The starting design is a nanobody (VHH) modelled against a YdhG-like domain-containing protein from Microbacteriaceae. Every structure and effect on binding described here comes from computation rather than experiment.

Target: MTRAEVDRYLSELDHPQAGTLAELCAIVRAADPRVQETIKWNAPSFFIAEHFATTGLSPRGQLRLVLHTGAKKLSEPLVVTVAGADGLLEWKGTDRAVVIVRDAEQLEGIREALGGVLRQWIAQTQPAP

Starting design: QVQLVESGGGMVQPGGSLRLSCAASGFTFSDYGMSWVRRAPGKGPEWVSYIDIFGVLTDYADSVKGRFTISRDNAKNTLYLQMNSLKPEDTALYYCARANVGAKPGGFDIWGQGTQVTVSS

Predicted structure:
Amino acid sequence: MTRAEVDRYLSELDHPQAGTLAELCAIVRAADPRVQETIKWNAPSFFIAEHFATTGLSPRGQLRLVLHTGAKKLSEPLVVTVAGADGLLEWKGTDRAVVIVRDAEQLEGIREALGGVLRQWIAQTQPAP
Amino acid sequence: QVQLVESGGGMVQPGGSLRLSCAASGFTFSDYGMSWVRRAPGKGPEWVSYIDIFGVLTDYADSVKGRFTISRDNAKNTLYLQMNSLKPEDTALYYCARANVGAKPGGFDIWGQGTQVTVSS
């Protein structure tokens, strides 16, 4: 439901990438003042009207951000287009994409590009302000 | 009442293929990441593969990468493992497992009875 839920999750997480995940959450949170966060699907997940970005850790410790349009696949998928990504996104159809985060240094290096990606994603998947 | 039921195991020659299925019931399948875990004779559990709730984030043990493909059908509450180029070393009891949220590989809270895969000439 709130920032506090995500903060608790992060503080209890026994994982080498916990700090990097916290930074990723901060980047997503900062993309738009309307962004809210909660624990959904057993991970930090972000929404305005619908969930659009969900974090995930693999068993081997790779951190990923999934950009999406909600849990259920739409019968008519949106077509999301993103400029300036420079190979940041691995597309899974027209309405889902994955950002692989290897470590904190790489995340800092993509911070601005990722912010731009998130703003474009929000503009195409959420109601106008 | 939470249940995972594996099927599709069997005996196959080296180089052969099998497709495992796991039917899930008693919980909201689409809310959970899923894994395959195997246990070879006389050995402890070895994590094999993982797939996230969206079916787009996948991960594999190095020993199976390039040969095995995990997938899921959330509408049918079913998890799959396509196993190609099978080796005698792949002989094991294969379990479907519901992933526990968190960092640890092999953190699972529910798993099934397993299905036997035997690779021998």

Residues are numbered sequentially along each chain, not by an antibody scheme. The binder's CDR2 supplies most of the interface. Ile53 and Phe54 lie against target Trp41, while Phe54, Val56 and Leu57 cover a strand surface formed by target Arg64, Val66, His68 and Val98. Binder Tyr50, Asp59 and nearby framework residues meet the target's Ser58–Pro59–Arg60 segment, and Val101 of CDR3 reaches target Asn42. Each design is made from, and compared with, the best so far, called the parent.

## Design 1: L57V and F108Y

L57V shortens a CDR2 residue resting on target Arg64, and F108Y adds a hydroxyl to a CDR3 ring with no consistent target contact. The design outperforms the start in silico and becomes the parent. Val57 touches target Val98 as well as Arg64, Tyr108 and Ala99 meet target Pro59, and Asn100 hydrogen-bonds to target Asn42. These gains may outweigh the loss of Phe54's backbone hydrogen bond to target Arg96, though neither mutation can be credited alone.

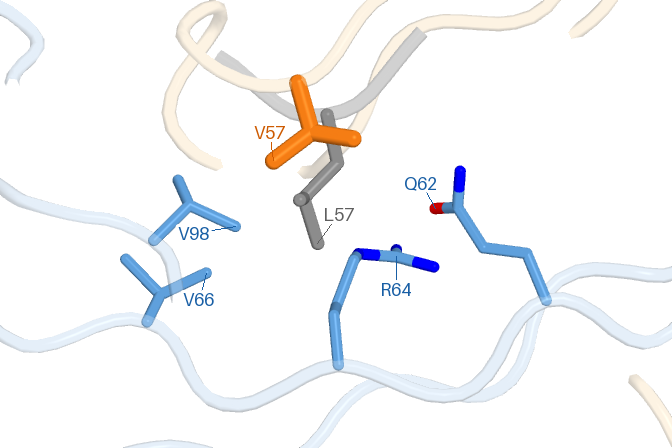
L57V, with the old side chain gray, the new one orange, and target Gln62, Arg64, Val66 and Val98 blue. Only one of the repeated predictions is pictured each time, with dashes for its possible hydrogen bonds; a bond that most other predictions lack is treated as absent in the text.

## Design 2: Y32S and V101H

Y32S removes a CDR1 ring from target Asn42, and V101H replaces a valine that, in the parent, touches target Leu13, Leu57 and Ser58. Predicted affinity falls. The binder shifts, Ser32 makes no lasting contact, and His101 lies against Asn42. Losing either the ring or the valine's hydrophobic packing could be responsible.

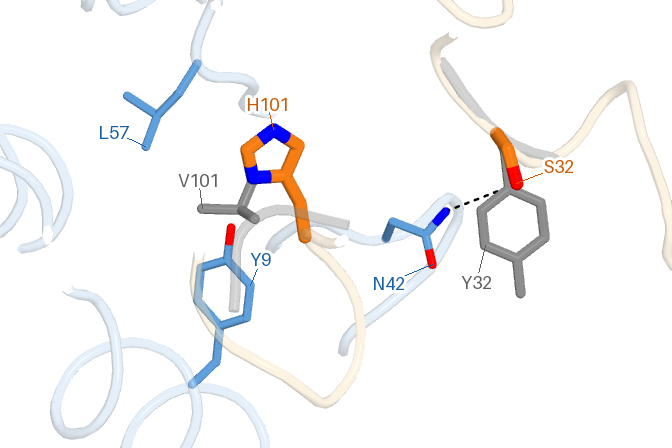
V101H and Y32S near target Tyr9, Asn42 and Leu57, with the old binder laid onto the new pose.

## Design 3: Y108S

Y108S exchanges the CDR3 ring on target Pro59 for a small polar side chain. This is a poorer predicted binder. Ser108 does not engage the target, and the shifted binder loses Ala99's contact with Pro59 and Asn100's bond to target Asn42. The ring probably helps seat CDR3 in this parent.

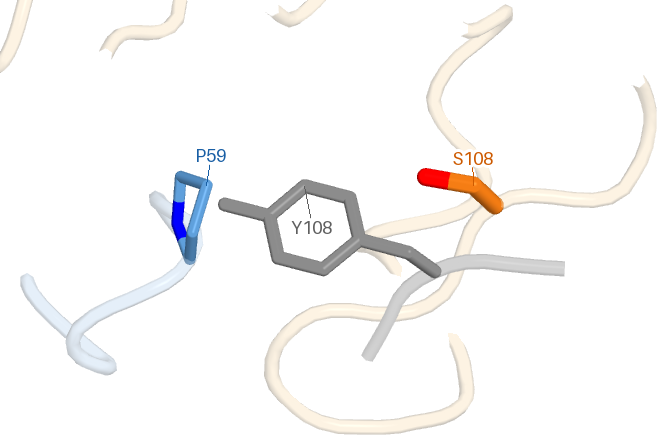
Y108S beside target Pro59.

## Design 4: D52N and I53S

In CDR2, D52N neutralizes an aspartate that grazes target Arg64 and Val66, while I53S shrinks a residue lying on target Trp41. The pair underperforms in silico. Ser53 still meets Trp41, but Asn52 brushes only Val66, and the binder moves, losing CDR1 contacts with target Trp41 and Asn42. Removing a negative charge near Arg64 may contribute, although the two effects are not separated.

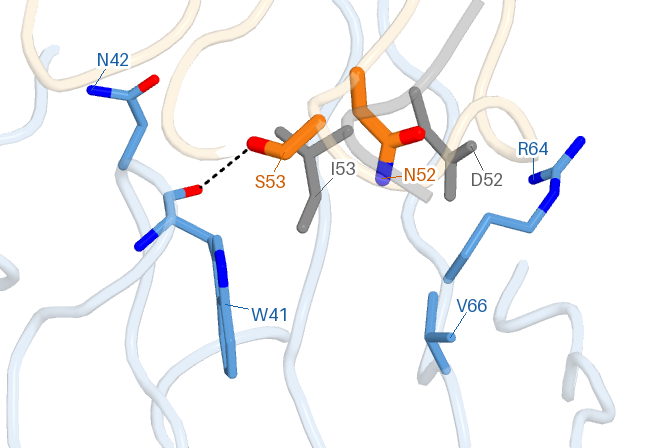
I53S and D52N with target Trp41, Asn42, Arg64 and Val66.

## Design 5: Y50N

Y50N puts a short amide in place of the CDR2 ring covering target Ser58 and Pro59. Predicted affinity falls sharply. The binder cannot be placed reliably, so its new contacts are unknown, but the result suggests that the ring is an anchor.

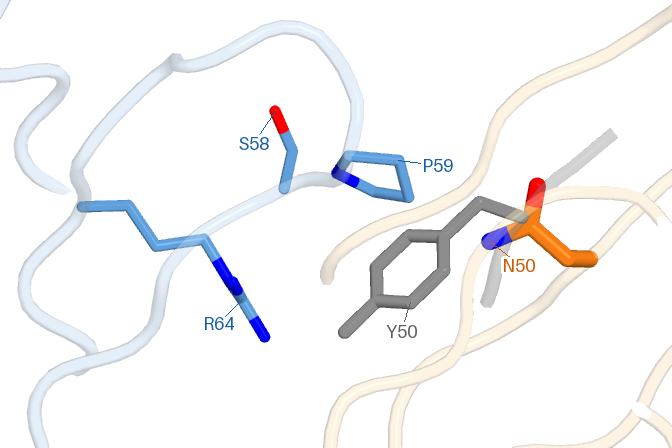
Y50N with target Ser58, Pro59 and Arg64.

## Design 6: S30T and Y108R

S30T adds a methyl group to a CDR1 residue at the edge of target Trp41, and Y108R replaces the ring on target Pro59 with a flexible cation. The result is a poorer predicted binder. Thr30 stays peripheral, Arg108 finds no stable partner, and the binder shifts. Ala99 and Asn100 lose the same contacts as with Y108S, making position 108 the likelier cause.

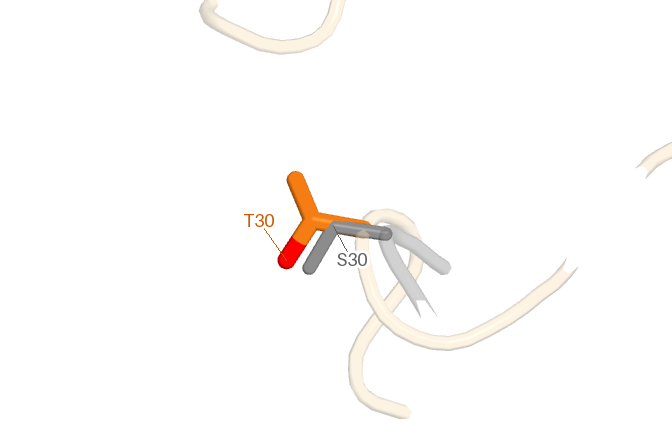
S30T, with no target residue close enough to be drawn.

## Design 7: S30G

S30G removes the CDR1 side chain that skims target Trp41. Predicted affinity is essentially unchanged, and the parent is kept. Gly30 remains marginal, suggesting that the serine contributes little. Binder Asn100 loses its bond to target Asn42 without evident cost.

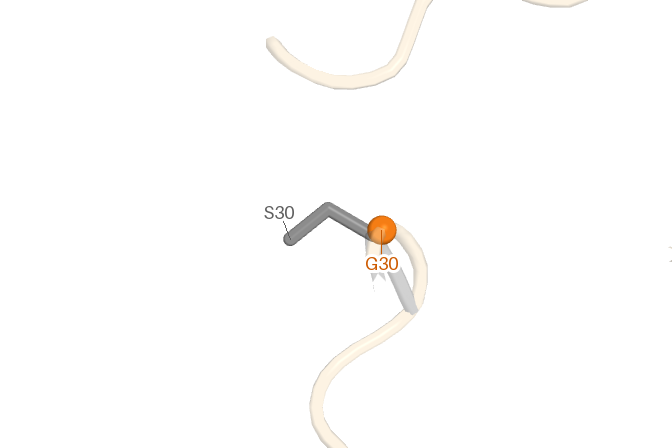
S30G, with no target residue near enough to show.

## Design 8: A99Y

A99Y enlarges a small CDR3 residue that touches target Pro59. The design outperforms its parent in silico by a wide margin and replaces it. Tyr99 covers target Ser58 and Pro59 and hydrogen-bonds to the Ser58 backbone, while binder Tyr60 regains a backbone hydrogen bond to target Arg60. The tyrosine plausibly fills space that alanine left open while satisfying an exposed backbone group.

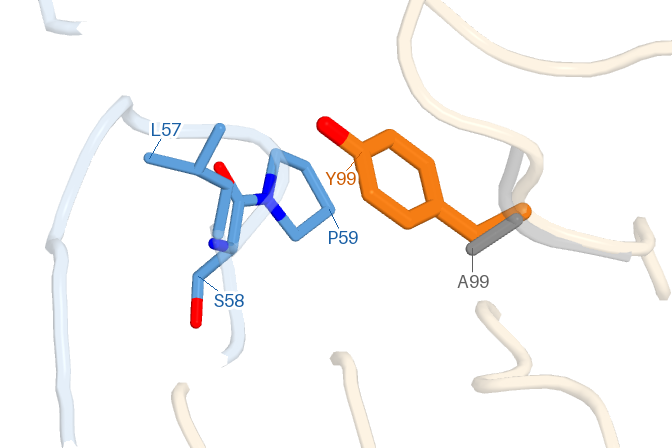
A99Y beside target Leu57, Ser58 and Pro59.

## Design 9: S30T and Y108G

S30T, on the fringe of target Trp41, is now paired with Y108G, which takes a ring off target Pro59. The design is about level with the parent in silico, and neither mutation is kept. Thr30 remains peripheral and Gly108 has no regular contact, while Tyr99 gains a hydrogen bond to the backbone of target Leu57. With Tyr99 on Pro59, the ring at 108 may matter less than in designs 3 and 6.

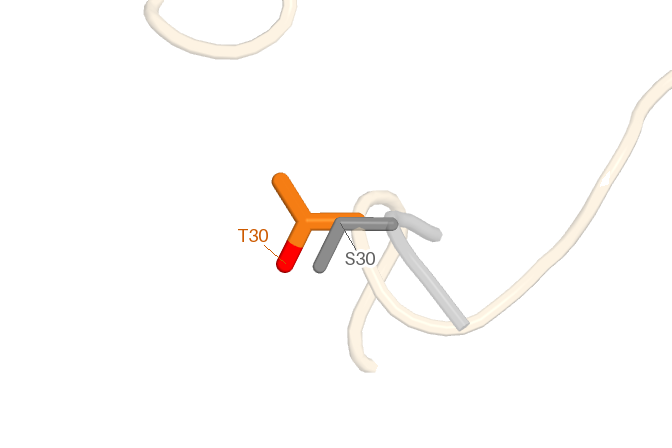
S30T, without any target residue in drawing range.

## Design 10: D59I and Y99G

D59I replaces the CDR2 aspartate that forms a salt bridge with target Arg60, and Y99G strips away the ring on target Ser58 and Pro59. This is a far poorer predicted binder, with no dependable model of the complex. Losing Tyr99 is probably costly, given design 8, but the salt bridge's share cannot be determined.

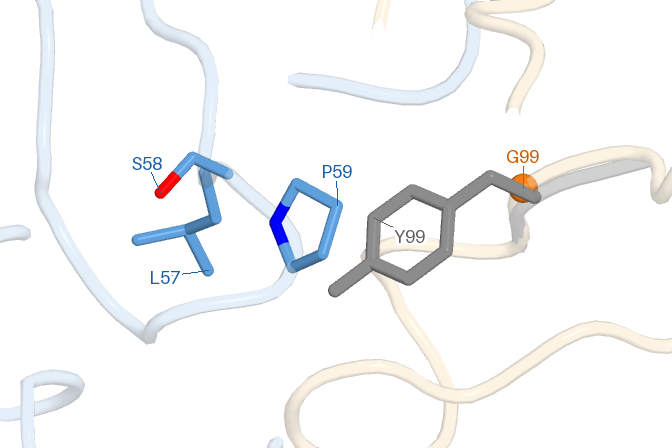
Y99G with target Leu57, Ser58 and Pro59.

## Design 11: Y50F

Y50F removes only the hydroxyl of Tyr50, which in this parent lies on target Ser58 and Pro59 and hydrogen-bonds to target Arg64. Predicted affinity falls. Phe50 preserves the packing but cannot form the bond, which implies that the hydroxyl has value beyond the ring.

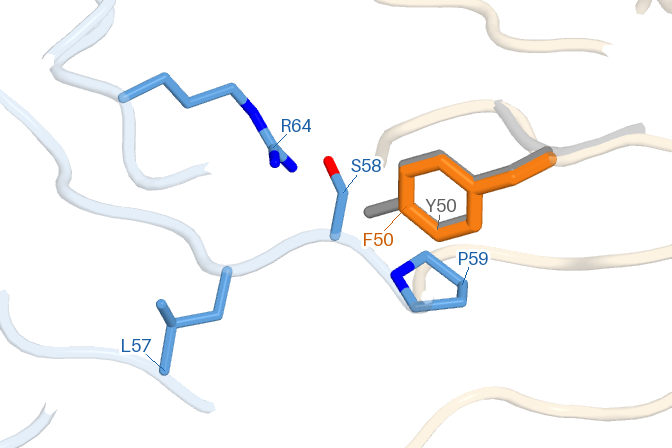
Y50F among target Leu57, Ser58, Pro59 and Arg64.

## Design 12: I53P

I53P substitutes proline for the CDR2 isoleucine resting on target Trp41. Predicted affinity rises substantially, making this the new parent. Pro53 keeps the Trp41 contact, Val56 gains target Val98, and Tyr108 leaves target Pro59. These modest changes do not explain so large an effect, though a more compact residue may let the loop settle better.

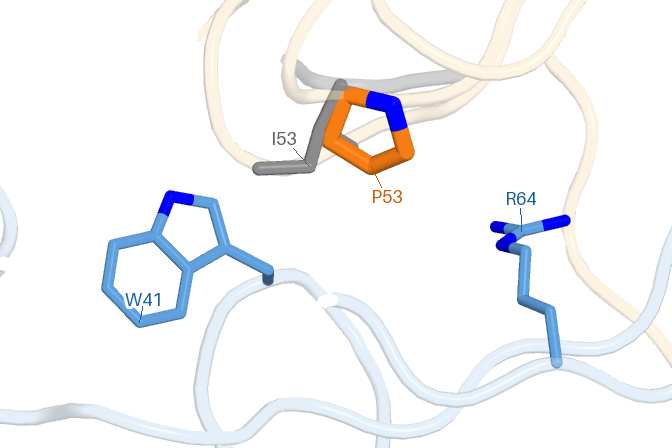
I53P with target Trp41 and Arg64.

## Design 13: Y50L

Y50L places an aliphatic side chain where tyrosine engages target Ser58, Pro59 and Arg64. The design underperforms heavily in silico. Leu50 retains only Pro59, and binder Tyr60 loses its backbone bond to target Arg60. A new salt bridge from binder Asp52 to Arg64 does not compensate, so hydrophobicity alone seems insufficient at position 50.

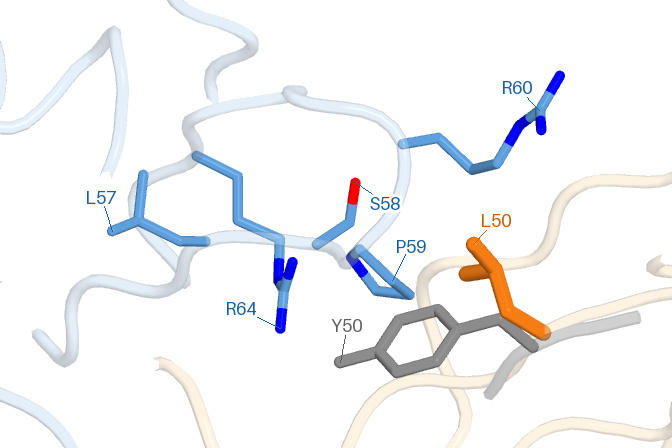
Y50L among target Leu57, Ser58, Pro59, Arg60 and Arg64.

## Design 14: P53S

P53S trades the proline on target Trp41 for a small, more flexible residue. Predicted affinity holds roughly steady, and the parent stays. Ser53 only grazes Trp41, so the gain in design 12 may owe more to removing isoleucine than to proline's rigidity. This also casts suspicion on D52N in design 4, although that parent was different.

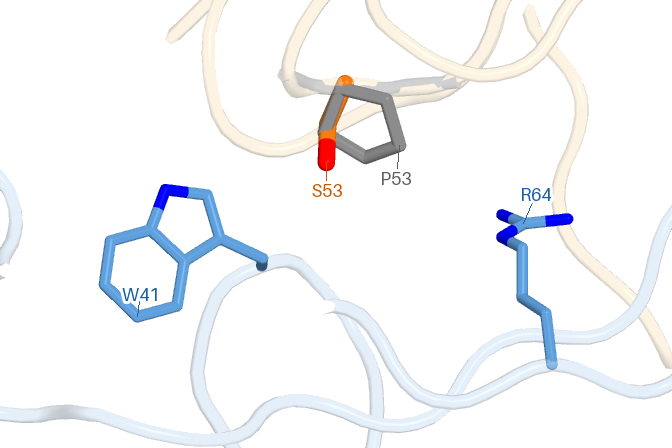
P53S with target Trp41 and Arg64.

## Design 15: S30Y

S30Y introduces a large ring where the CDR1 serine scarcely reaches target Trp41. The design is a comparable predicted binder and is not carried forward. Tyr30 now rests against Trp41, but extra contact at this rim apparently adds little.

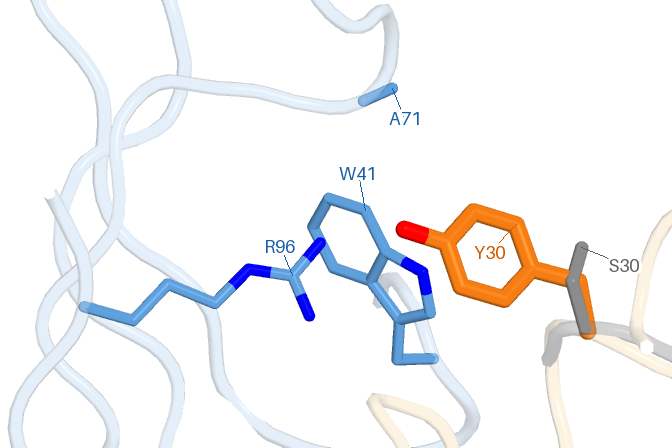
S30Y near target Trp41, Ala71 and Arg96.

## The resulting interface

Design 12 is the best overall, carrying I53P, L57V, A99Y and F108Y. It is a far better predicted binder than the start, and its interface is modelled with confidence.

Final design: QVQLVESGGGMVQPGGSLRLSCAASGFTFSDYGMSWVRRAPGKGPEWVSYIDPFGVVTDYADSVKGRFTISRDNAKNTLYLQMNSLKPEDTALYYCARYNVGAKPGGYDIWGQGTQVTVSS

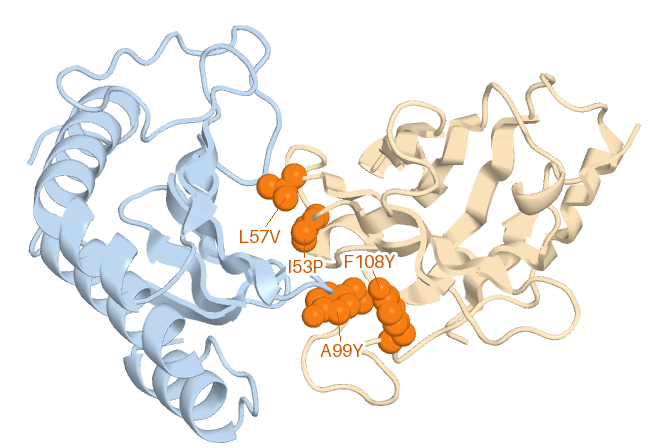
The whole final complex, with the target pale blue, the binder pale orange and side chains that differ from the start as orange spheres.

The predictions favor tyrosines at binder positions 50 and 99, each combining packing on target Ser58 and Pro59 with a hydrogen bond, to target Arg64 and the Ser58 backbone respectively. Beside target Trp41, they favor a compact residue at 53, with proline and serine about equal. Binder Phe54, Val56 and Val57 provide hydrophobic cover for the target's strands, and Asp59 pairs with target Arg60, although none was tested alone.

Binder position 30 appears tolerant, and a ring at 108 seems dispensable once Tyr99 is present. The predictions argue most clearly against replacing Tyr50, even with phenylalanine, or shrinking Tyr99. On the weaker evidence of paired mutations, they also favor keeping the binder's acidic Asp52 and Asp59, aromatic Tyr32 and hydrophobic Val101.